# Designing a minibinder for a polymorphic toxin type 15 domain-containing protein

The target is a polymorphic toxin type 15 domain-containing protein from Methylobacterium ajmalii.

Target sequence: MSGCRSELICFDPGKYDEIEYRRQLKIQQDGINAKSSCKNKNDIERYDNFTPQEKRRQRERADYENDEYFTPNYLLRHHGFSMNGKDALHRIDMVAGGYEKDFADMGDSKINQSIGPSWRADSCKGKLKRYADEMCSKGCRMSVTIDICESVLDNGQIA

Starting binder: MKITQKIFDKVFDELADELDKKYPAINKNYDGSSGTKDDTENDKKFRAEFAELFVKRAEEEKAKE

In silico complex, binder last:
């Protein structure tokens, strides 16, 4: 298919366990690739257009959200201070086009809280947005790989 | 305590609406993805009062079932 291409987005895992890091990235990779390129483009723009109050509300919801059975005391522990080391994981972080009620799993809280802010980088969210826009304009599907950065691993550098 | 998603959504949305008016979010660069580091004083008050009220209001709403 002419003009269609794949993309690689990589995250620096720092000192965190790479198996769990890749697992959390894979969840988001699968969620992004399951959407059309135009929907990905529009979903990223949706979050970019949230007011500060809408963004605050959605972060607060993540702290209180329940999966199948609501337990407010469990979600209150996620008010920025996970006591059991686990967070509810959005299928796709909202900054990358995810939806506030769309949770996929539980996972290591430190890794989740590393991946979320890391999306802000131009090499992450910026690259994803440009790729989705290009594929949308060309009528192509998403085909992104989201993994840890090899240059960090090859260099042996530890953050 | 366990509550349904319907009760959770109702209580959450009503409380958030109330506290948004009381403690407006004024940081236009707020991105929502990184813990509490971007919180203004209003955001801290919003979060603190949300935590004080949410469980009680959820219990009250559940009692109506």
């Amino acid at each position: 298919m002419s003009g269609c291409r794949s993309e690689l987005i990589c995250f620096d895992p720092g000192k965190y366990d790479e198996i769990e890091y890749r697992r959390q990235l894979k969840i988001q990779q699968d969620g992004i690739n399951a959407k059309s390129s135009c929907k990905n483009k529009n979903d990223i723009e949706r979050y970019d257009n949230f007011t500060p109050q809408e963004k605050r509300r959605q972060r607060e919801r993540a702290d209180y959200e329940n999966d199948e059975y609501f337990t407010p005391n469990y979600l209150l522990r996620h008010h920025g201070f996970s006591m059991n080391g686990k967070d509810a994981l959005h299928r796709i972080d909202m900054v990358a086009g995810g939806y506030e009620k769309d949770f996929a799993d539980m996972g290591d809280s430190k890794i989740n809280q590393s991946i979320g802010p890391s999306w802000r980088a131009d090499s992450c969210k910026g690259k994803l947005k440009r790729y989705a826009d290009e594929m949308c304009s060309k009528g192509c599907r998403m085909s992104v790989t989201i993994d840890i950065c090899e240059s960090v691993l090859d260099n042996g550098q530890i953050a | 305590m366990k509550i349904t998603q319907k009760i959770f959504d109702k209580v959450f949305d009503e409380l958030a609406d109330e506290l948004d008016k009381k403690y407006p979010a004024i940081n236009k660069n707020y991105d929502g993805s990184s813990g509490t580091k971007d919180d203004t004083e209003n955001d801290k008050k919003f979060r603190a009062e949300f935590a004080e009220l949410f469980v009680k209001r959820a219990e009250e709403e559940k009692a109506k079932e």

All structures and binding outcomes here are computed predictions, not experimental measurements.

## 1. Position 37

With glutamate in place of Lys37, the binder performs about as well in silico as the starting design, which remains the baseline. Neither side chain holds a steady contact with the target from this loop position, which probably explains why reversing the charge matters so little.

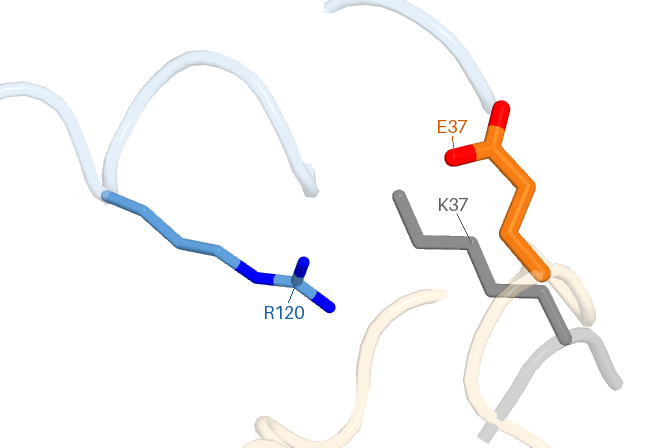
Glutamate in place of Lys37 near target Arg120, with the old side chain gray, the new one orange and target residues blue. The close-ups each come from a single predicted structure, whose polar contacts are dashed; the text counts only contacts that most of the models share.

## 2. Position 31

Tyrosine in place of Asp31 outperforms the baseline in silico and is carried forward. The aspartate offered only a backbone hydrogen bond to target Tyr47. In a shifted pose, the tyrosine backbone bonds to target Arg59, while its ring packs against target Val95, Gly116, Pro117 and Arg120. Covering this largely nonpolar patch is the likely benefit, although hydrogen bonds elsewhere also rearrange.

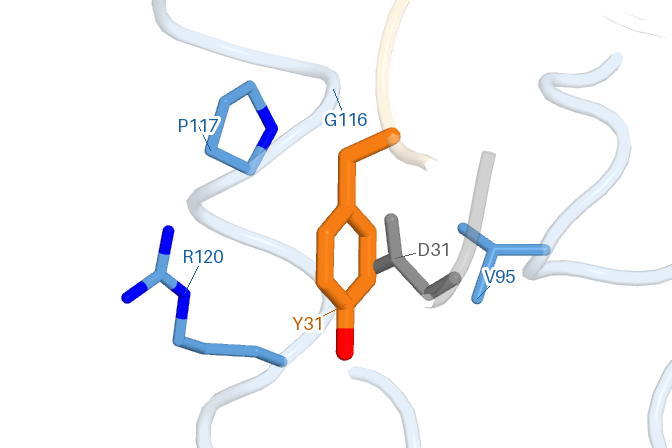
Tyrosine in place of Asp31 beside target Val95, Gly116, Pro117 and Arg120, with the old binder laid onto the new pose.

## 3. Positions 8 and 46

Arginine in place of Phe8, together with aspartate in place of Phe46, underperforms badly in silico. Phe8 lay against target Tyr64 and Glu65, and Phe46 against target Arg56 and Glu60. Both helices trade a packing ring for a charge, and no reliable binding arrangement emerges. This variant alone cannot separate the two effects.

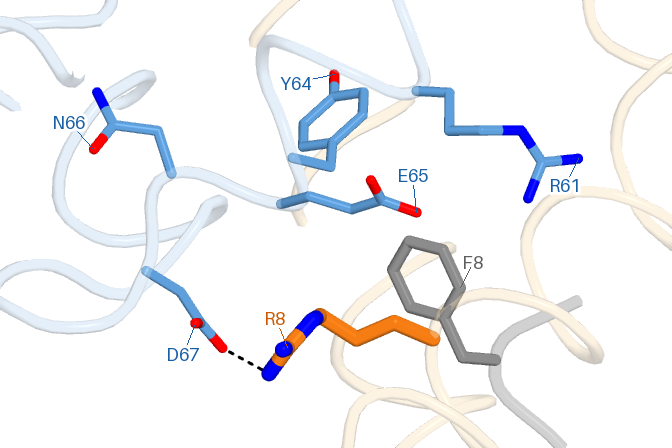
Arginine in place of Phe8, with target Arg61, Tyr64, Glu65, Asn66 and Asp67.

## 4. Positions 5 and 25

A variant with tyrosine in place of both Gln5 and Ala25 falls far below the baseline in silico. Gln5 only grazed the target, whereas Ala25 nestled against target Pro52, Gln53 and Arg56. Crowding at that loop site is plausible, but the complex cannot be modelled with confidence, and either change could be responsible.

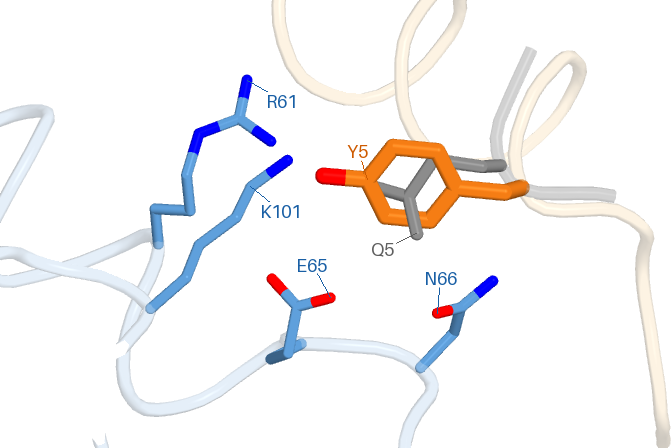
Tyrosine in place of Gln5 near target Arg61, Glu65, Asn66 and Lys101, with the variant laid onto the earlier pose.

## 5. Position 26

Glutamate in place of Ile26 makes little difference in silico and is not kept. The isoleucine merely brushed target Pro52, and the glutamate finds no lasting partner, so this loop side chain seems peripheral.

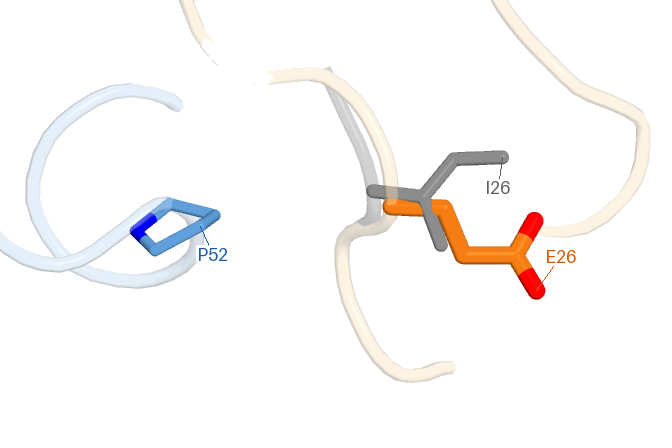
Glutamate in place of Ile26, near target Pro52.

## 6. Positions 8 and 25

Combining arginine in place of Phe8 with valine in place of Ala25 roughly matches the baseline in silico, and neither is retained. The pose shifts, and Arg8 exchanges the ring's packing for a salt bridge to target Asp67. Val25 keeps the alanine's contacts. Since arginine can be tolerated at position 8, Asp46 becomes the stronger suspect in variant 3.

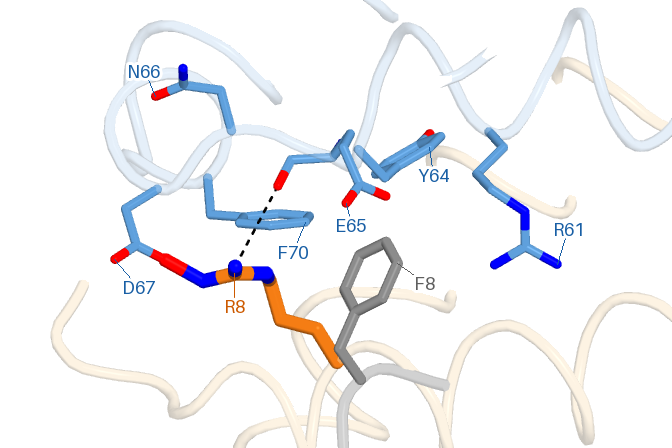
Arginine in place of Phe8, with target Tyr64, Glu65, Asp67 and Phe70 among its surroundings.

## 7. Position 17

In silico, glutamate in place of Asp17 runs level with the baseline, which stands. The aspartate in the first helix formed a salt bridge with target Arg57, which the longer glutamate hardly reaches. Binder Asp20 also pairs with that arginine, perhaps making the bridge dispensable.

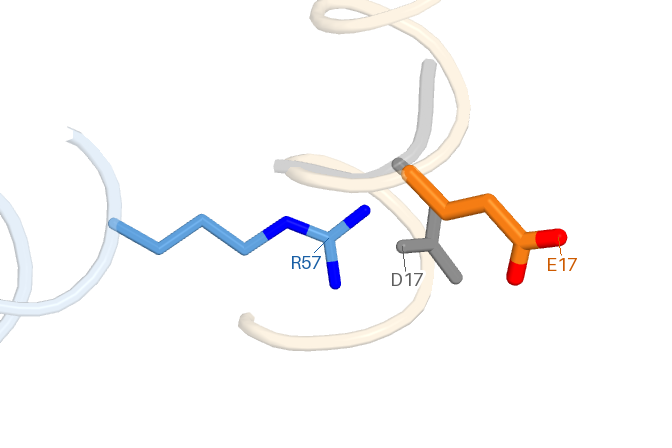
Glutamate in place of Asp17, beside target Arg57.

## 8. Positions 8 and 29

Isoleucine in place of Phe8, paired with aspartate in place of Asn29, outperforms the baseline in silico, and both changes are adopted. Ile8 keeps the packing on target Tyr64 while giving up target Glu65. In the loop, a hydrogen bond to target Lys55 becomes a salt bridge, a natural fit for this basic stretch. Nearby, binder Ser33 gains a hydrogen bond to the backbone of target Ala88, and binder Thr36 packs on target Gln113. The credit cannot be divided between the two changes.

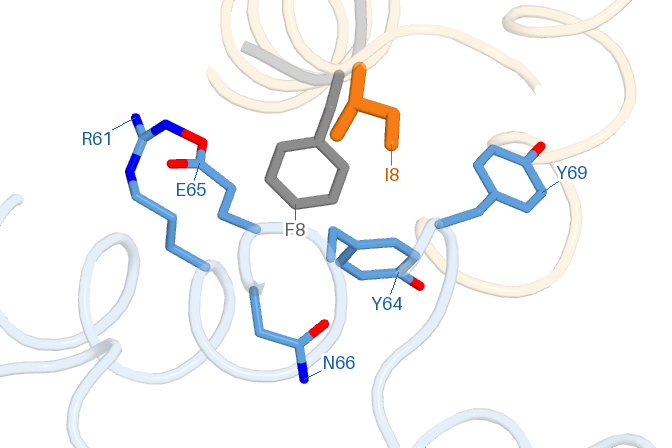
Isoleucine in place of Phe8, with target Arg61, Tyr64, Glu65, Asn66 and Tyr69.

## 9. Position 5

Arginine in place of Gln5 underperforms in silico and is dropped. Where the glutamine made only glancing contact, the arginine forms a salt bridge with target Glu65 but also approaches the like-charged target Lys101. The binder loses the recent Ser33 and Thr36 contacts, along with the bridge from its Arg47 to target Glu60. These costs appear to outweigh the new pairing.

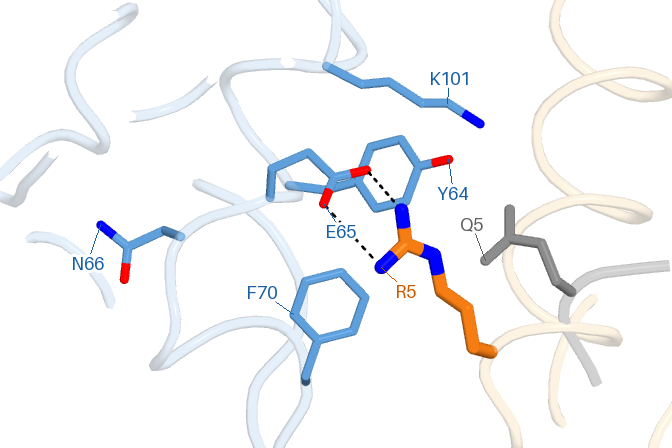
Arginine in place of Gln5, with target Tyr64, Glu65, Asn66, Phe70 and Lys101.

## 10. Positions 12 and 25

With arginine in place of Phe12 and tryptophan in place of Ala25, the variant underperforms by a wide margin in silico. The model finds no convincing way to dock it. Phe12 rested on target Arg57, Glu60, Arg61 and Tyr64, where another positive charge could be repelled. Tryptophan may also overfill the space that accepted alanine and valine. Neither explanation is tested separately.

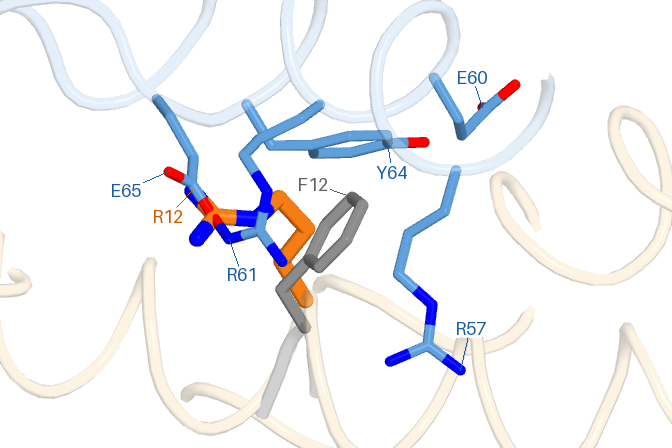
Arginine in place of Phe12 near target Arg57, Glu60, Arg61 and Tyr64, with the variant laid onto the earlier pose.

## 11. Positions 9 and 38

Tyrosine in place of both Asp9 and Asp38 produces a steep drop in silico. Position 9 touches target Arg61 only lightly with either residue. Tyr38 packs on target Arg120 but cannot replace the aspartate's salt bridge. Binder Ile8 also loses its packing, and binder Ser33 and Ser34 each lose a hydrogen bond. Removing acids that face arginines is a likely cost, though neither change is isolated.

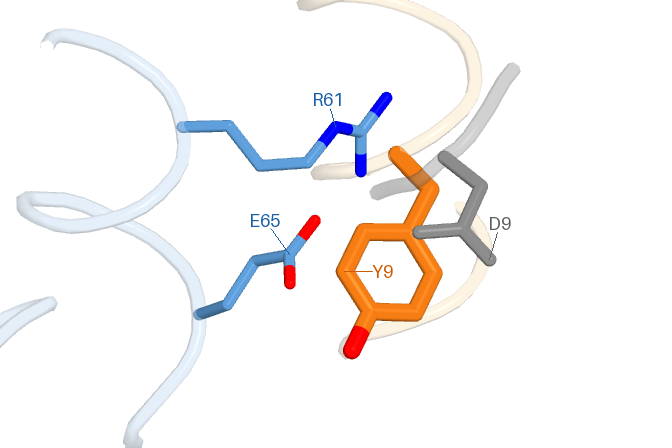
Tyrosine in place of Asp9, near target Arg61 and Glu65.

## 12. Position 47

Histidine in place of the binder's Arg47 heavily underperforms the baseline in silico. Despite lying near target Arg59 and Arg77, the arginine reached from the second helix to form salt bridges with target Glu60 and Asp63. The shorter, mostly neutral histidine manages only a hydrogen bond to Glu60. The pose shifts, and binder Asp29 loses its bridge to target Lys55, suggesting that the arginine helps position the whole binder.

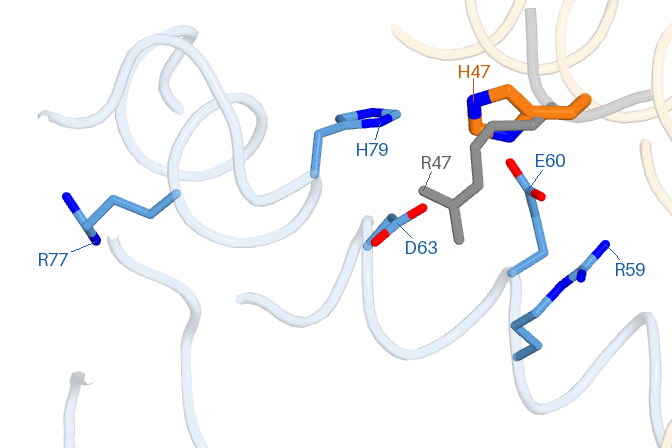
Histidine in place of binder Arg47, with target Arg59, Glu60, Asp63, Arg77 and His79.

## 13. Position 28

Glutamine in place of Lys28 is essentially neutral in silico, so the lysine stays. Both residues hydrogen-bond to target Lys55 through their backbone, which presumably leaves the side chain free to vary.

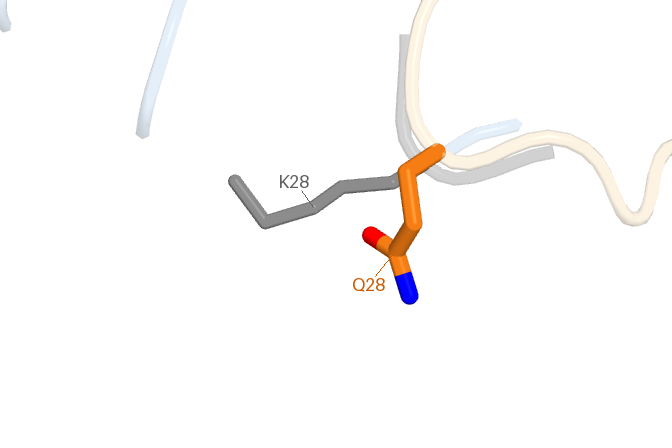
Glutamine in place of Lys28, with no target residue close enough to be drawn.

## 14. Positions 31 and 50

A variant carrying phenylalanine in place of Tyr31 and methionine in place of Phe50 outperforms the baseline in silico and replaces it. Phe31 preserves the ring packing and backbone bond, losing only a hydrogen bond to target Arg120, so the hydroxyl seems unnecessary. Met50 stays on target Tyr64 but leaves target Glu60. Its flexibility may let the second helix settle, since binder Ala51 gains a backbone hydrogen bond to target Tyr64 and binder Asp43 now packs on target Arg56. Binder Asp29 also gains a hydrogen bond to target Tyr47. Either change, or both, could account for the improvement.

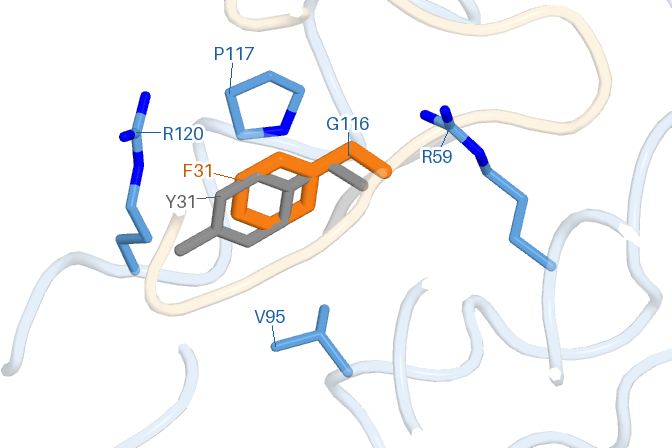
Phenylalanine in place of Tyr31, with target Arg59, Val95, Gly116, Pro117 and Arg120.

## 15. Position 31

Tryptophan in place of Phe31 underperforms sharply in silico. It covers the same target patch, but the backbone bond to target Arg59 disappears. So do the contacts from binder Asp29 to target Tyr47 and from binder Thr36 to target Gln113, while binder Asp39 ends up near the like-charged target Glu60. The double ring probably displaces a loop that accommodates a single ring well.

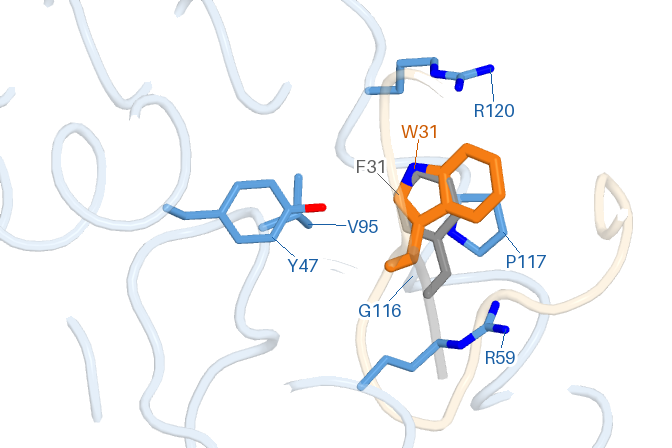
Tryptophan in place of Phe31, with target Tyr47, Arg59, Val95, Gly116, Pro117 and Arg120.

## 16. Position 46

The baseline far outperforms, in silico, a variant with arginine in place of Phe46. The phenylalanine packed on target Arg56 and Glu60. The arginine still touches Arg56 and forms a salt bridge with Glu60, but brings positive charge close to target Arg56 and Arg57. Together with the aspartate in variant 3, this suggests that the site prefers an uncharged ring to either charge.

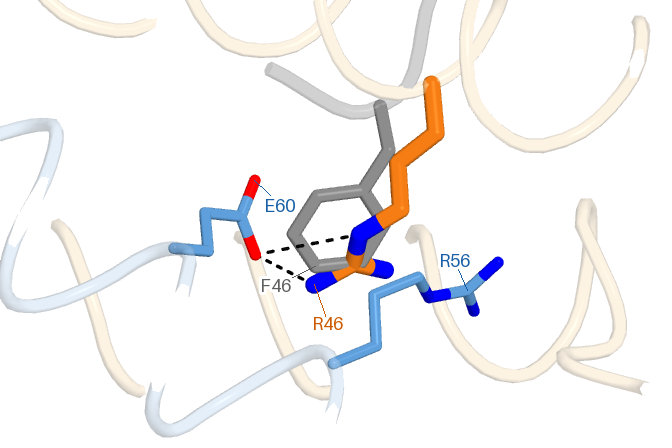
Arginine in place of Phe46, beside target Arg56 and Glu60.

## The final design and what the target wants

The best design is variant 14, which far outperforms the starting binder in silico and has a confidently modelled interface. It carries isoleucine in place of Phe8, aspartate in place of Asn29, phenylalanine in place of Asp31 and methionine in place of Phe50.

Final binder: MKITQKIIDKVFDELADELDKKYPAINKDYFGSSGTKDDTENDKKFRAEMAELFVKRAEEEKAKE

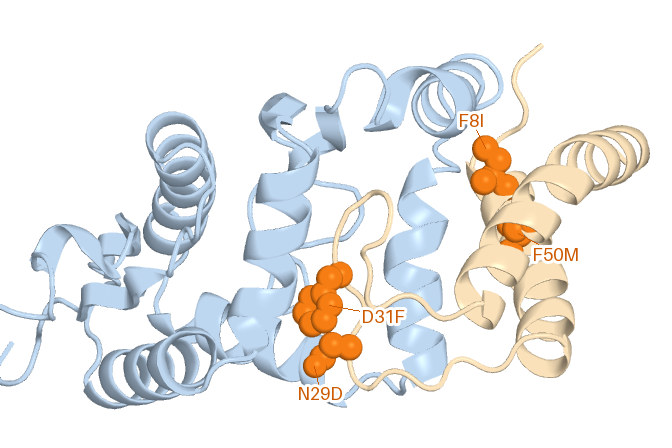
The final complex, with the target pale blue, the binder pale orange and the side chains that differ from the start as orange spheres.

The predictions favor a single aromatic ring at binder position 31, lying on target Val95, Gly116, Pro117 and Arg120. They also favor hydrophobic packing from both helices: binder Phe12 and Phe46 lie along the target's arginine-rich helix, and Ile8, Met50 and Phe54 gather around target Tyr64.

Around that packing, the modelled interface is mostly acid meeting base. Binder Asp9, Asp13, Asp20, Asp39 and Asp43 pair with target Arg56, Arg57, Arg59 and Arg61, while binder Asp29 takes target Lys55 and binder Asp38 takes target Arg120. Several of these were never varied. Binder Arg47 is the positive charge to preserve, facing target Glu60. Binder positions 17, 26, 28 and 37 tolerate the changes tried.

The predictions argue against tryptophan at binder position 31, histidine at 47, and arginine at 5 or 46, where a new salt bridge comes with a like-charged neighbor. Less certainly, because the changes came in pairs, they discourage large rings at 25, a charge at 12, and replacing the acids at 9 and 38.